# A nanobody against bacterial methionine–tRNA ligase

Target, bacterial methionine–tRNA ligase (possibly a single domain): MINFDEFQRVNLRVVKIIEAERVEDSDKLVKLIVDLGNEKRQIVAGIGKKYEPNQLINKEIVIIANLEPREIMGLESQGMLLAAKNQNNQPVLIVPDEEVSPGEKIS

Starting nanobody, numbered sequentially: EVQLQASGGGLVQPGGSLRLSCAASGIPFGKYDMSWYRQAPGKQREVVATIRSDGTTKYQDSVEGRFTISRDMAKNTVYLQMNSLKPEDTAVYFCNAESLYFEELDYWGQGTQVTVSS

All structures and binding effects here were predicted by computation, not measured.

## The framework edge and CDR3

The first step, p.Ser35Asn at the edge of CDR1, weakened the modelled interaction. Ser35 had hydrogen-bonded to target Asn89, whereas the variant could not be placed reliably. The small hydroxyl may have fitted better than a longer amide, and serine stayed.

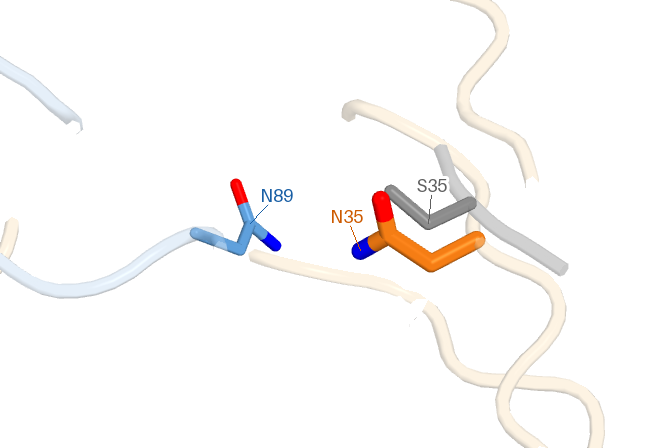
Binder p.Ser35Asn beside target Asn89, with the old side chain gray, the new one orange and the target blue. Each close-up shows one of several predicted models, with close polar atoms joined by dashes; some don't hold up in repeat predictions, and the text doesn't count them.

With p.Tyr32Phe + p.Glu104Asp, the modelled interaction grew stronger, and this design became the current lead. Neither ring at CDR1 position 32 touched the target steadily. In CDR3, Glu104 had formed a salt bridge with target Arg70 and a backbone hydrogen bond to target Lys28, while the shorter Asp104 only grazed target Ile72. These losses did not explain the gain.

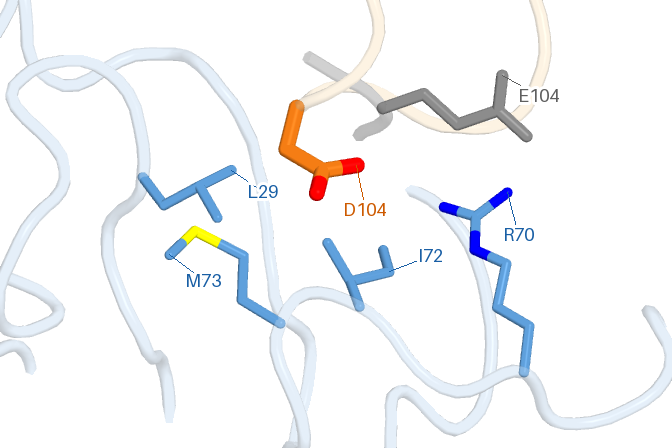
Binder p.Glu104Asp with target Leu29, Arg70, Ile72 and Met73.

Next, p.Glu103Pro strengthened the modelled interaction and was carried forward. In the current lead, Glu103 had only brushed a largely nonpolar patch. Pro103 nestled against target Leu29, Ala45 and Ile72, with a backbone hydrogen bond to target Lys28. Its compact ring probably suited this surface better than a carboxylate, and may also have stiffened CDR3.

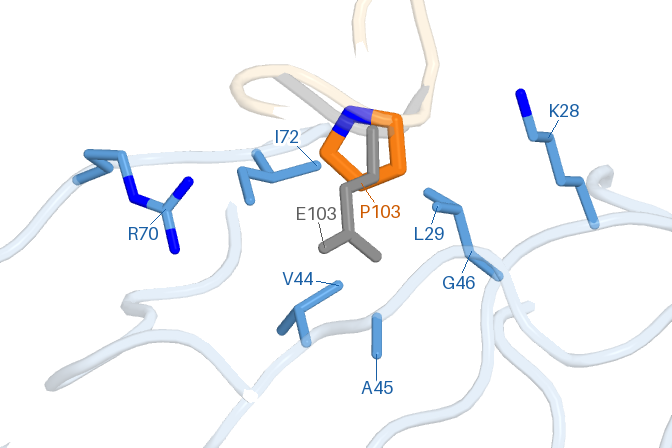
Binder p.Glu103Pro with target Lys28, Leu29, Ala45 and Ile72.

## CDR2 and the neighbouring loops

The pair p.Thr50Ser + p.Phe102Arg made the modelled interaction stronger, and both were kept. Ser50 in CDR2 preserved the hydrogen bond to target Asn89. Phe102 had rested on target Arg70, whereas Arg102 lightly touched target Glu71 and Ile72. Elsewhere, binder Asp33 gained a salt bridge with target Lys85, and binder Arg52 settled against that lysine despite their like charges. Binder Lys58 lost its hydrogen bond to the backbone of target Asn86. Neither substitution could be credited alone.

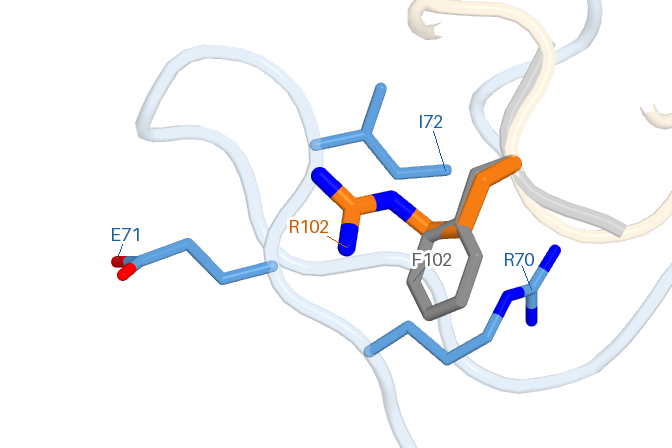
Binder p.Phe102Arg with target Arg70, Glu71 and Ile72.

After p.Phe29Ile, the modelled interaction was essentially unchanged. Neither hydrophobic side chain at this CDR1 position made lasting contact with the target, and the current lead kept phenylalanine.

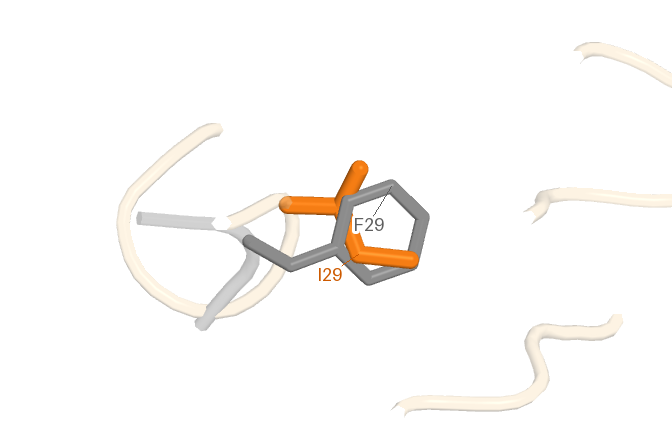
Binder p.Phe29Ile, with no target residue close enough to draw.

A much weaker modelled interaction followed p.Arg52His + p.Leu100Gln + p.Pro103Gln, which was discarded. His52 lost the arginine's contacts with target Lys85 and Asn89. Leu100 had also leaned on that lysine, but Gln100 merely skimmed target Met80. Gln103 held the backbone bond to target Lys28 without proline's packing. Polar amides were plausibly poor replacements for these hydrocarbon surfaces.

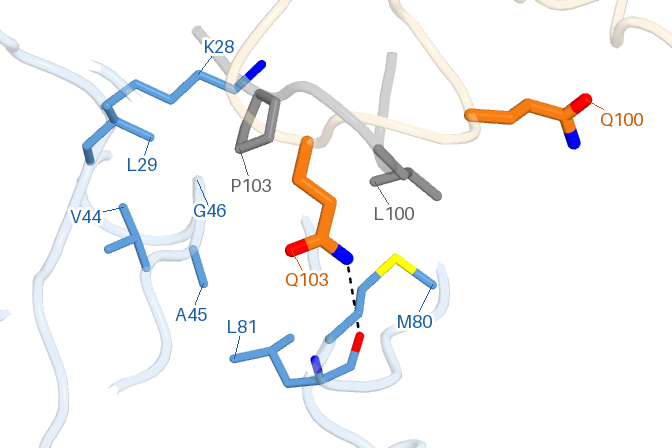
Binder p.Pro103Gln and p.Leu100Gln with target Lys28, Leu29, Ala45 and Met80.

## The target's lysines and arginine

Under p.Glu98Phe + p.Tyr101Ser + p.Asp106Trp, the modelled interaction weakened sharply, and the current lead stood. Glu98 had formed salt bridges with target Lys28 and Lys85, Asp106 had paired with target Lys28, and Tyr101 had lain against target Leu67 and Arg70. No dependable pose emerged, perhaps because charge pairing and aromatic packing were removed together.

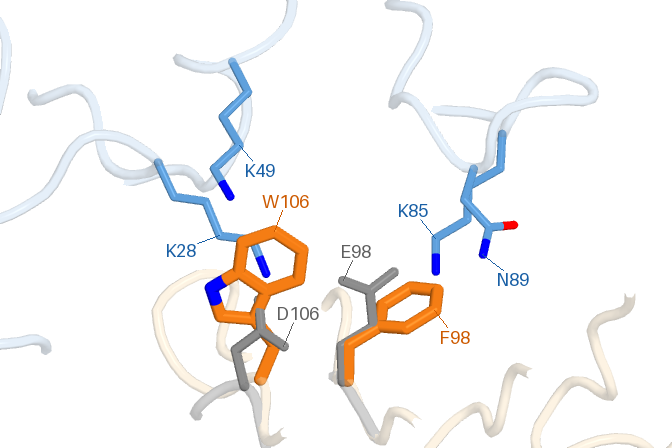
Binder p.Glu98Phe and p.Asp106Trp, laid onto the earlier pose, with target Lys28 and Lys85.

The combination p.Phe29Ile + p.Ser53Thr + p.Glu98Asp gave a stronger modelled interaction and became the current lead. Positions 29 and 53 had no steady target contact before or after. Asp98 retained the salt bridges to target Lys28 and Lys85. A shorter acid might have held them with less flexibility, although its contribution was not isolated.

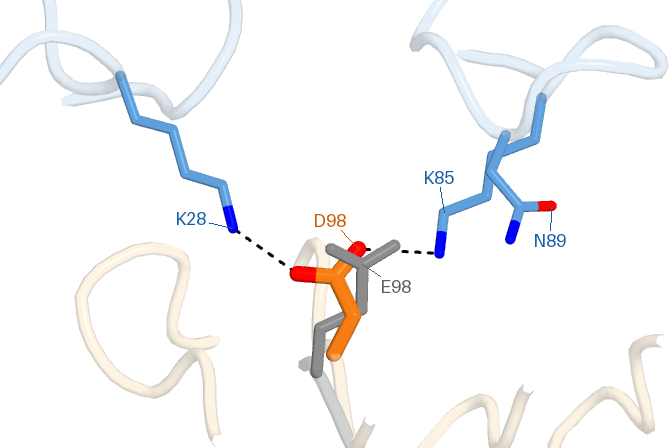
Binder p.Glu98Asp with target Lys28, Lys85 and Asn89.

Introducing p.Ser50Arg + p.Tyr101Lys left the modelled interaction far weaker, so neither was adopted. Arg50 still bonded to target Asn89 and now reached target Lys85, but binder Arg52 lost its hold on both. Lys101 kept the backbone hydrogen bond to target Arg70 while losing the ring's packing on target Leu67, Arg70 and Met80. Extra positive charge probably suited these basic surroundings poorly.

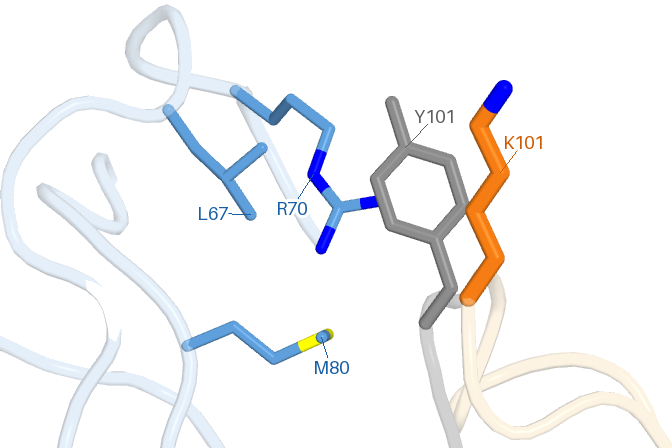
Binder p.Tyr101Lys with target Leu67, Arg70 and Met80.

The modelled interaction also fell steeply with p.Arg102Pro + p.Asp106Ser, which was set aside. Pro102 sat more closely against target Arg70 than the arginine had, but neutral Ser106 could not maintain the salt bridge to target Lys28. Binder Arg52 again disengaged from target Lys85 and Asn89. Both the missing charge and an altered loop backbone could have contributed.

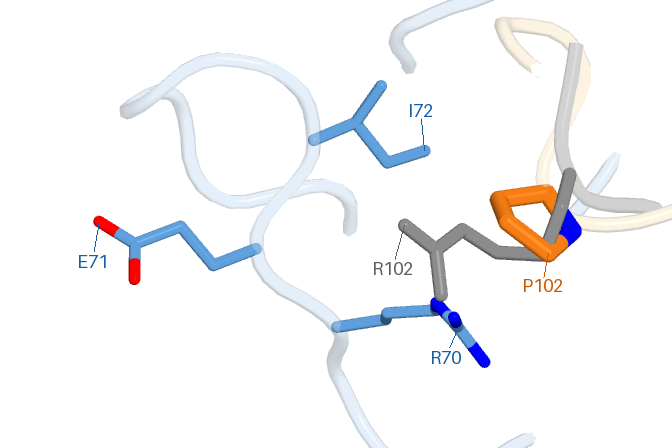
Binder p.Arg102Pro with target Arg70, Glu71 and Ile72.

On its own, p.Asp33Ile weakened the modelled interaction and was not kept. Ile33 packed against target Lys85 in place of a salt bridge, and binder Arg52 lost contact with that lysine. This suggested that the CDR1 carboxylate both paired with the lysine and helped the two positive side chains sit together.

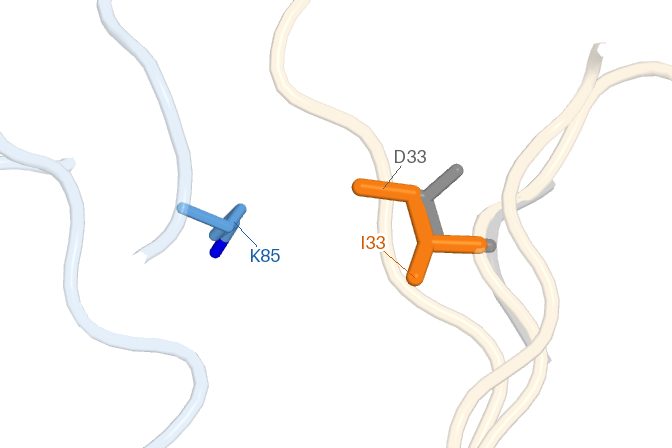
Binder p.Asp33Ile beside target Lys85.

## CDR3 and the hydrophobic patch

With p.Asp98Glu + p.Leu100Glu + p.Arg102Leu, the modelled interaction became much weaker, and the current lead remained. The variant had no reliable pose. Glu98 had bridged the target's lysines in earlier designs, so suspicion fell more on the other changes. Glu100 put a charge where leucine had packed on target Lys85, and Leu102 removed one near target Glu71.

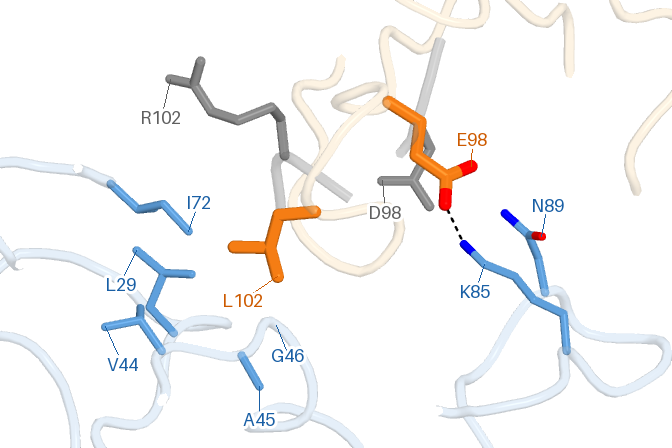
Binder p.Arg102Leu and p.Asp98Glu with target Leu29, Ile72, Lys85 and Asn89.

The conservative set p.Tyr101Phe + p.Arg102Lys + p.Asp104Glu produced a weaker modelled interaction and was dropped. Phe101 kept the backbone bond to target Arg70 and the contact with target Met80, but no longer packed on target Leu67 or Arg70. Lys102 touched the target only lightly, as arginine had. Glu104 regained a salt bridge to target Arg70, yet binder Asp98 lost target Lys28, and binder Pro103 lost target Ala45 and Ile72. The new ion pair apparently did not compensate for a less snug loop.

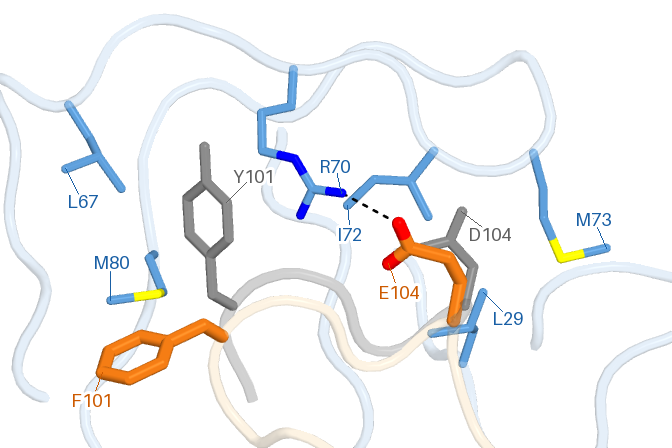
Binder p.Tyr101Phe and p.Asp104Glu with target Leu67, Arg70, Ile72 and Met80.

Applying p.Ser35Asp + p.Asp98Tyr + p.Leu100Ile weakened the modelled interaction, leaving the current lead in place. Asp35 still hydrogen-bonded to target Asn89, but binder Ser50 and Arg52 no longer did. Tyr98 gave up the salt bridges for glancing contacts with target Gly46 and Lys85, and Ile100 no longer rested on that lysine. New packing between binder Asp104 and target Met73 seemingly could not offset these losses.

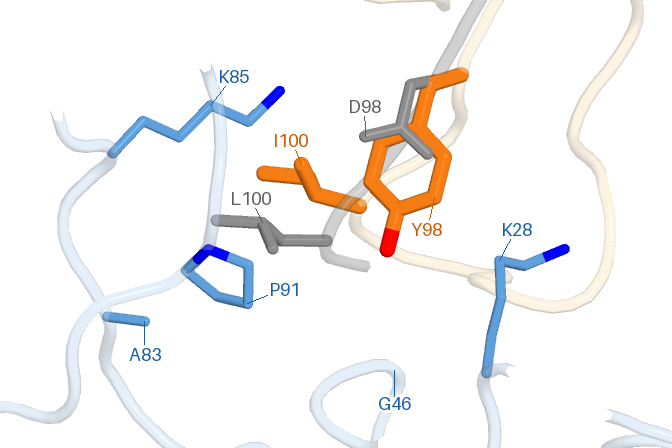
Binder p.Asp98Tyr and p.Leu100Ile with target Lys28, Gly46 and Lys85.

The modelled interaction was far weaker after p.Arg52Asp + p.Pro103Phe, and neither was retained. Although opposite in charge to target Lys85, the short Asp52 made no steady contact. Phe103 packed on target Gly46 and Ala83 and bonded backbone to backbone with the glycine, replacing proline's bond to target Lys28. The pose shifted, possibly to accommodate the larger ring, and binder Ser50, Asp98 and Leu100 lost contacts.

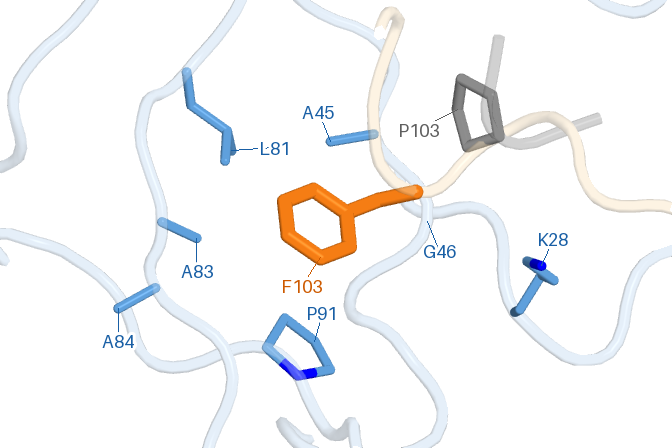
Binder p.Pro103Phe with target Lys28, Ala45, Gly46 and Ala83.

Combining p.Ser35His + p.Leu100Trp + p.Pro103Met greatly weakened the modelled interaction, so the current lead was retained. No trustworthy pose was found. Each substitution enlarged a side chain already in contact, at target Asn89, Lys85 and the patch around Leu29 respectively, which made crowding a plausible cause.

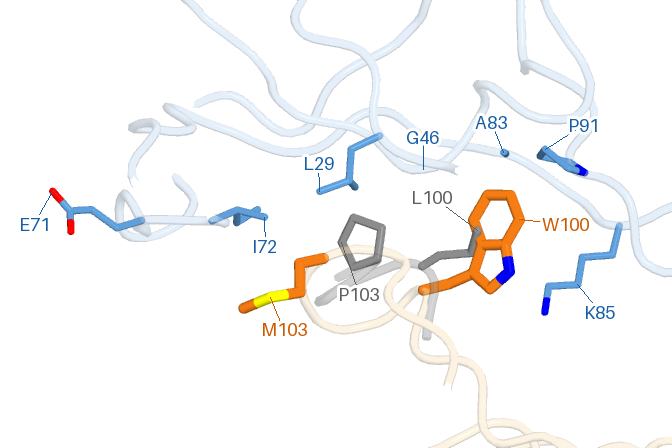
Binder p.Pro103Met and p.Leu100Trp with target Leu29, Gly46, Ile72 and Lys85.

For p.Asp98Gly + p.Pro103Lys, the modelled interaction was again much weaker, and both were rejected. The variant's placement was uncertain. Glycine removed the acid serving target Lys28 and Lys85, while lysine brought a positive charge to proline's nonpolar site near target Lys28. Both probably loosened CDR3 as well.

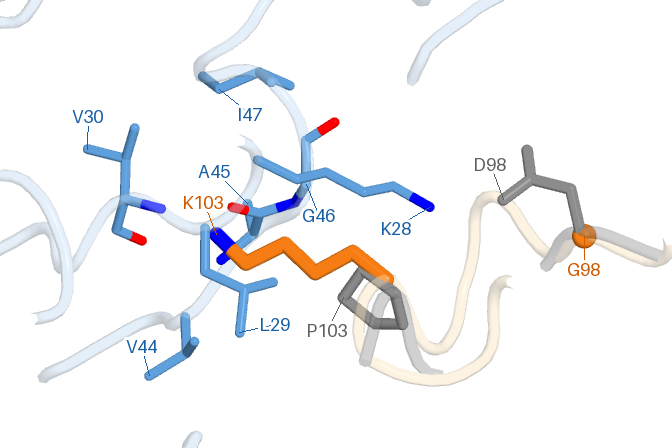
Binder p.Pro103Lys and p.Asp98Gly, laid onto the earlier pose, with target Lys28, Leu29, Ala45 and Gly46.

## The assembled interface

The best design carried p.Phe29Ile + p.Tyr32Phe + p.Thr50Ser + p.Ser53Thr + p.Glu98Asp + p.Phe102Arg + p.Glu103Pro + p.Asp104Glu's reverse, p.Glu104Asp. Its modelled interaction was far stronger than that of the starting nanobody, and its interface was predicted with confidence.

Its sequence was: EVQLQASGGGLVQPGGSLRLSCAASGIPIGKFDMSWYRQAPGKQREVVASIRTDGTTKYQDSVEGRFTISRDMAKNTVYLQMNSLKPEDTAVYFCNADSLYRPDLDYWGQGTQVTVSS

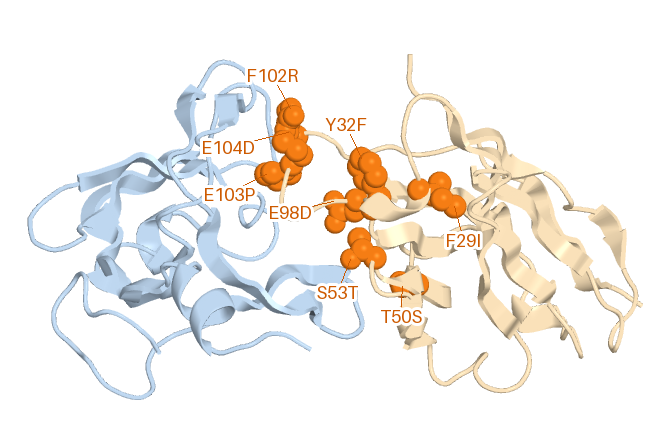
The final complex, with the target pale blue, the binder pale orange and side chains that differ from the start as orange spheres.

The predictions favoured acids at binder positions 33, 98 and 106, facing target Lys85 and Lys28. They favoured compact Pro103 against target Leu29, Ala45, Gly46 and Ile72, with Tyr101 covering target Leu67, Arg70 and Met80, and Leu100 along target Lys85. Target Asn89 was best served by hydrogen bonds from binder Ser35, Tyr37, Ser50 and Arg52, with framework Val47 against target Asn88.

The models disfavoured removing those acids, enlarging position 35, or putting long, bulky or charged side chains at 103. Evidence was most direct for Asp33, Ser35 and Pro103, each tested by a single substitution, while the other preferences rested on combined changes or on contacts alone.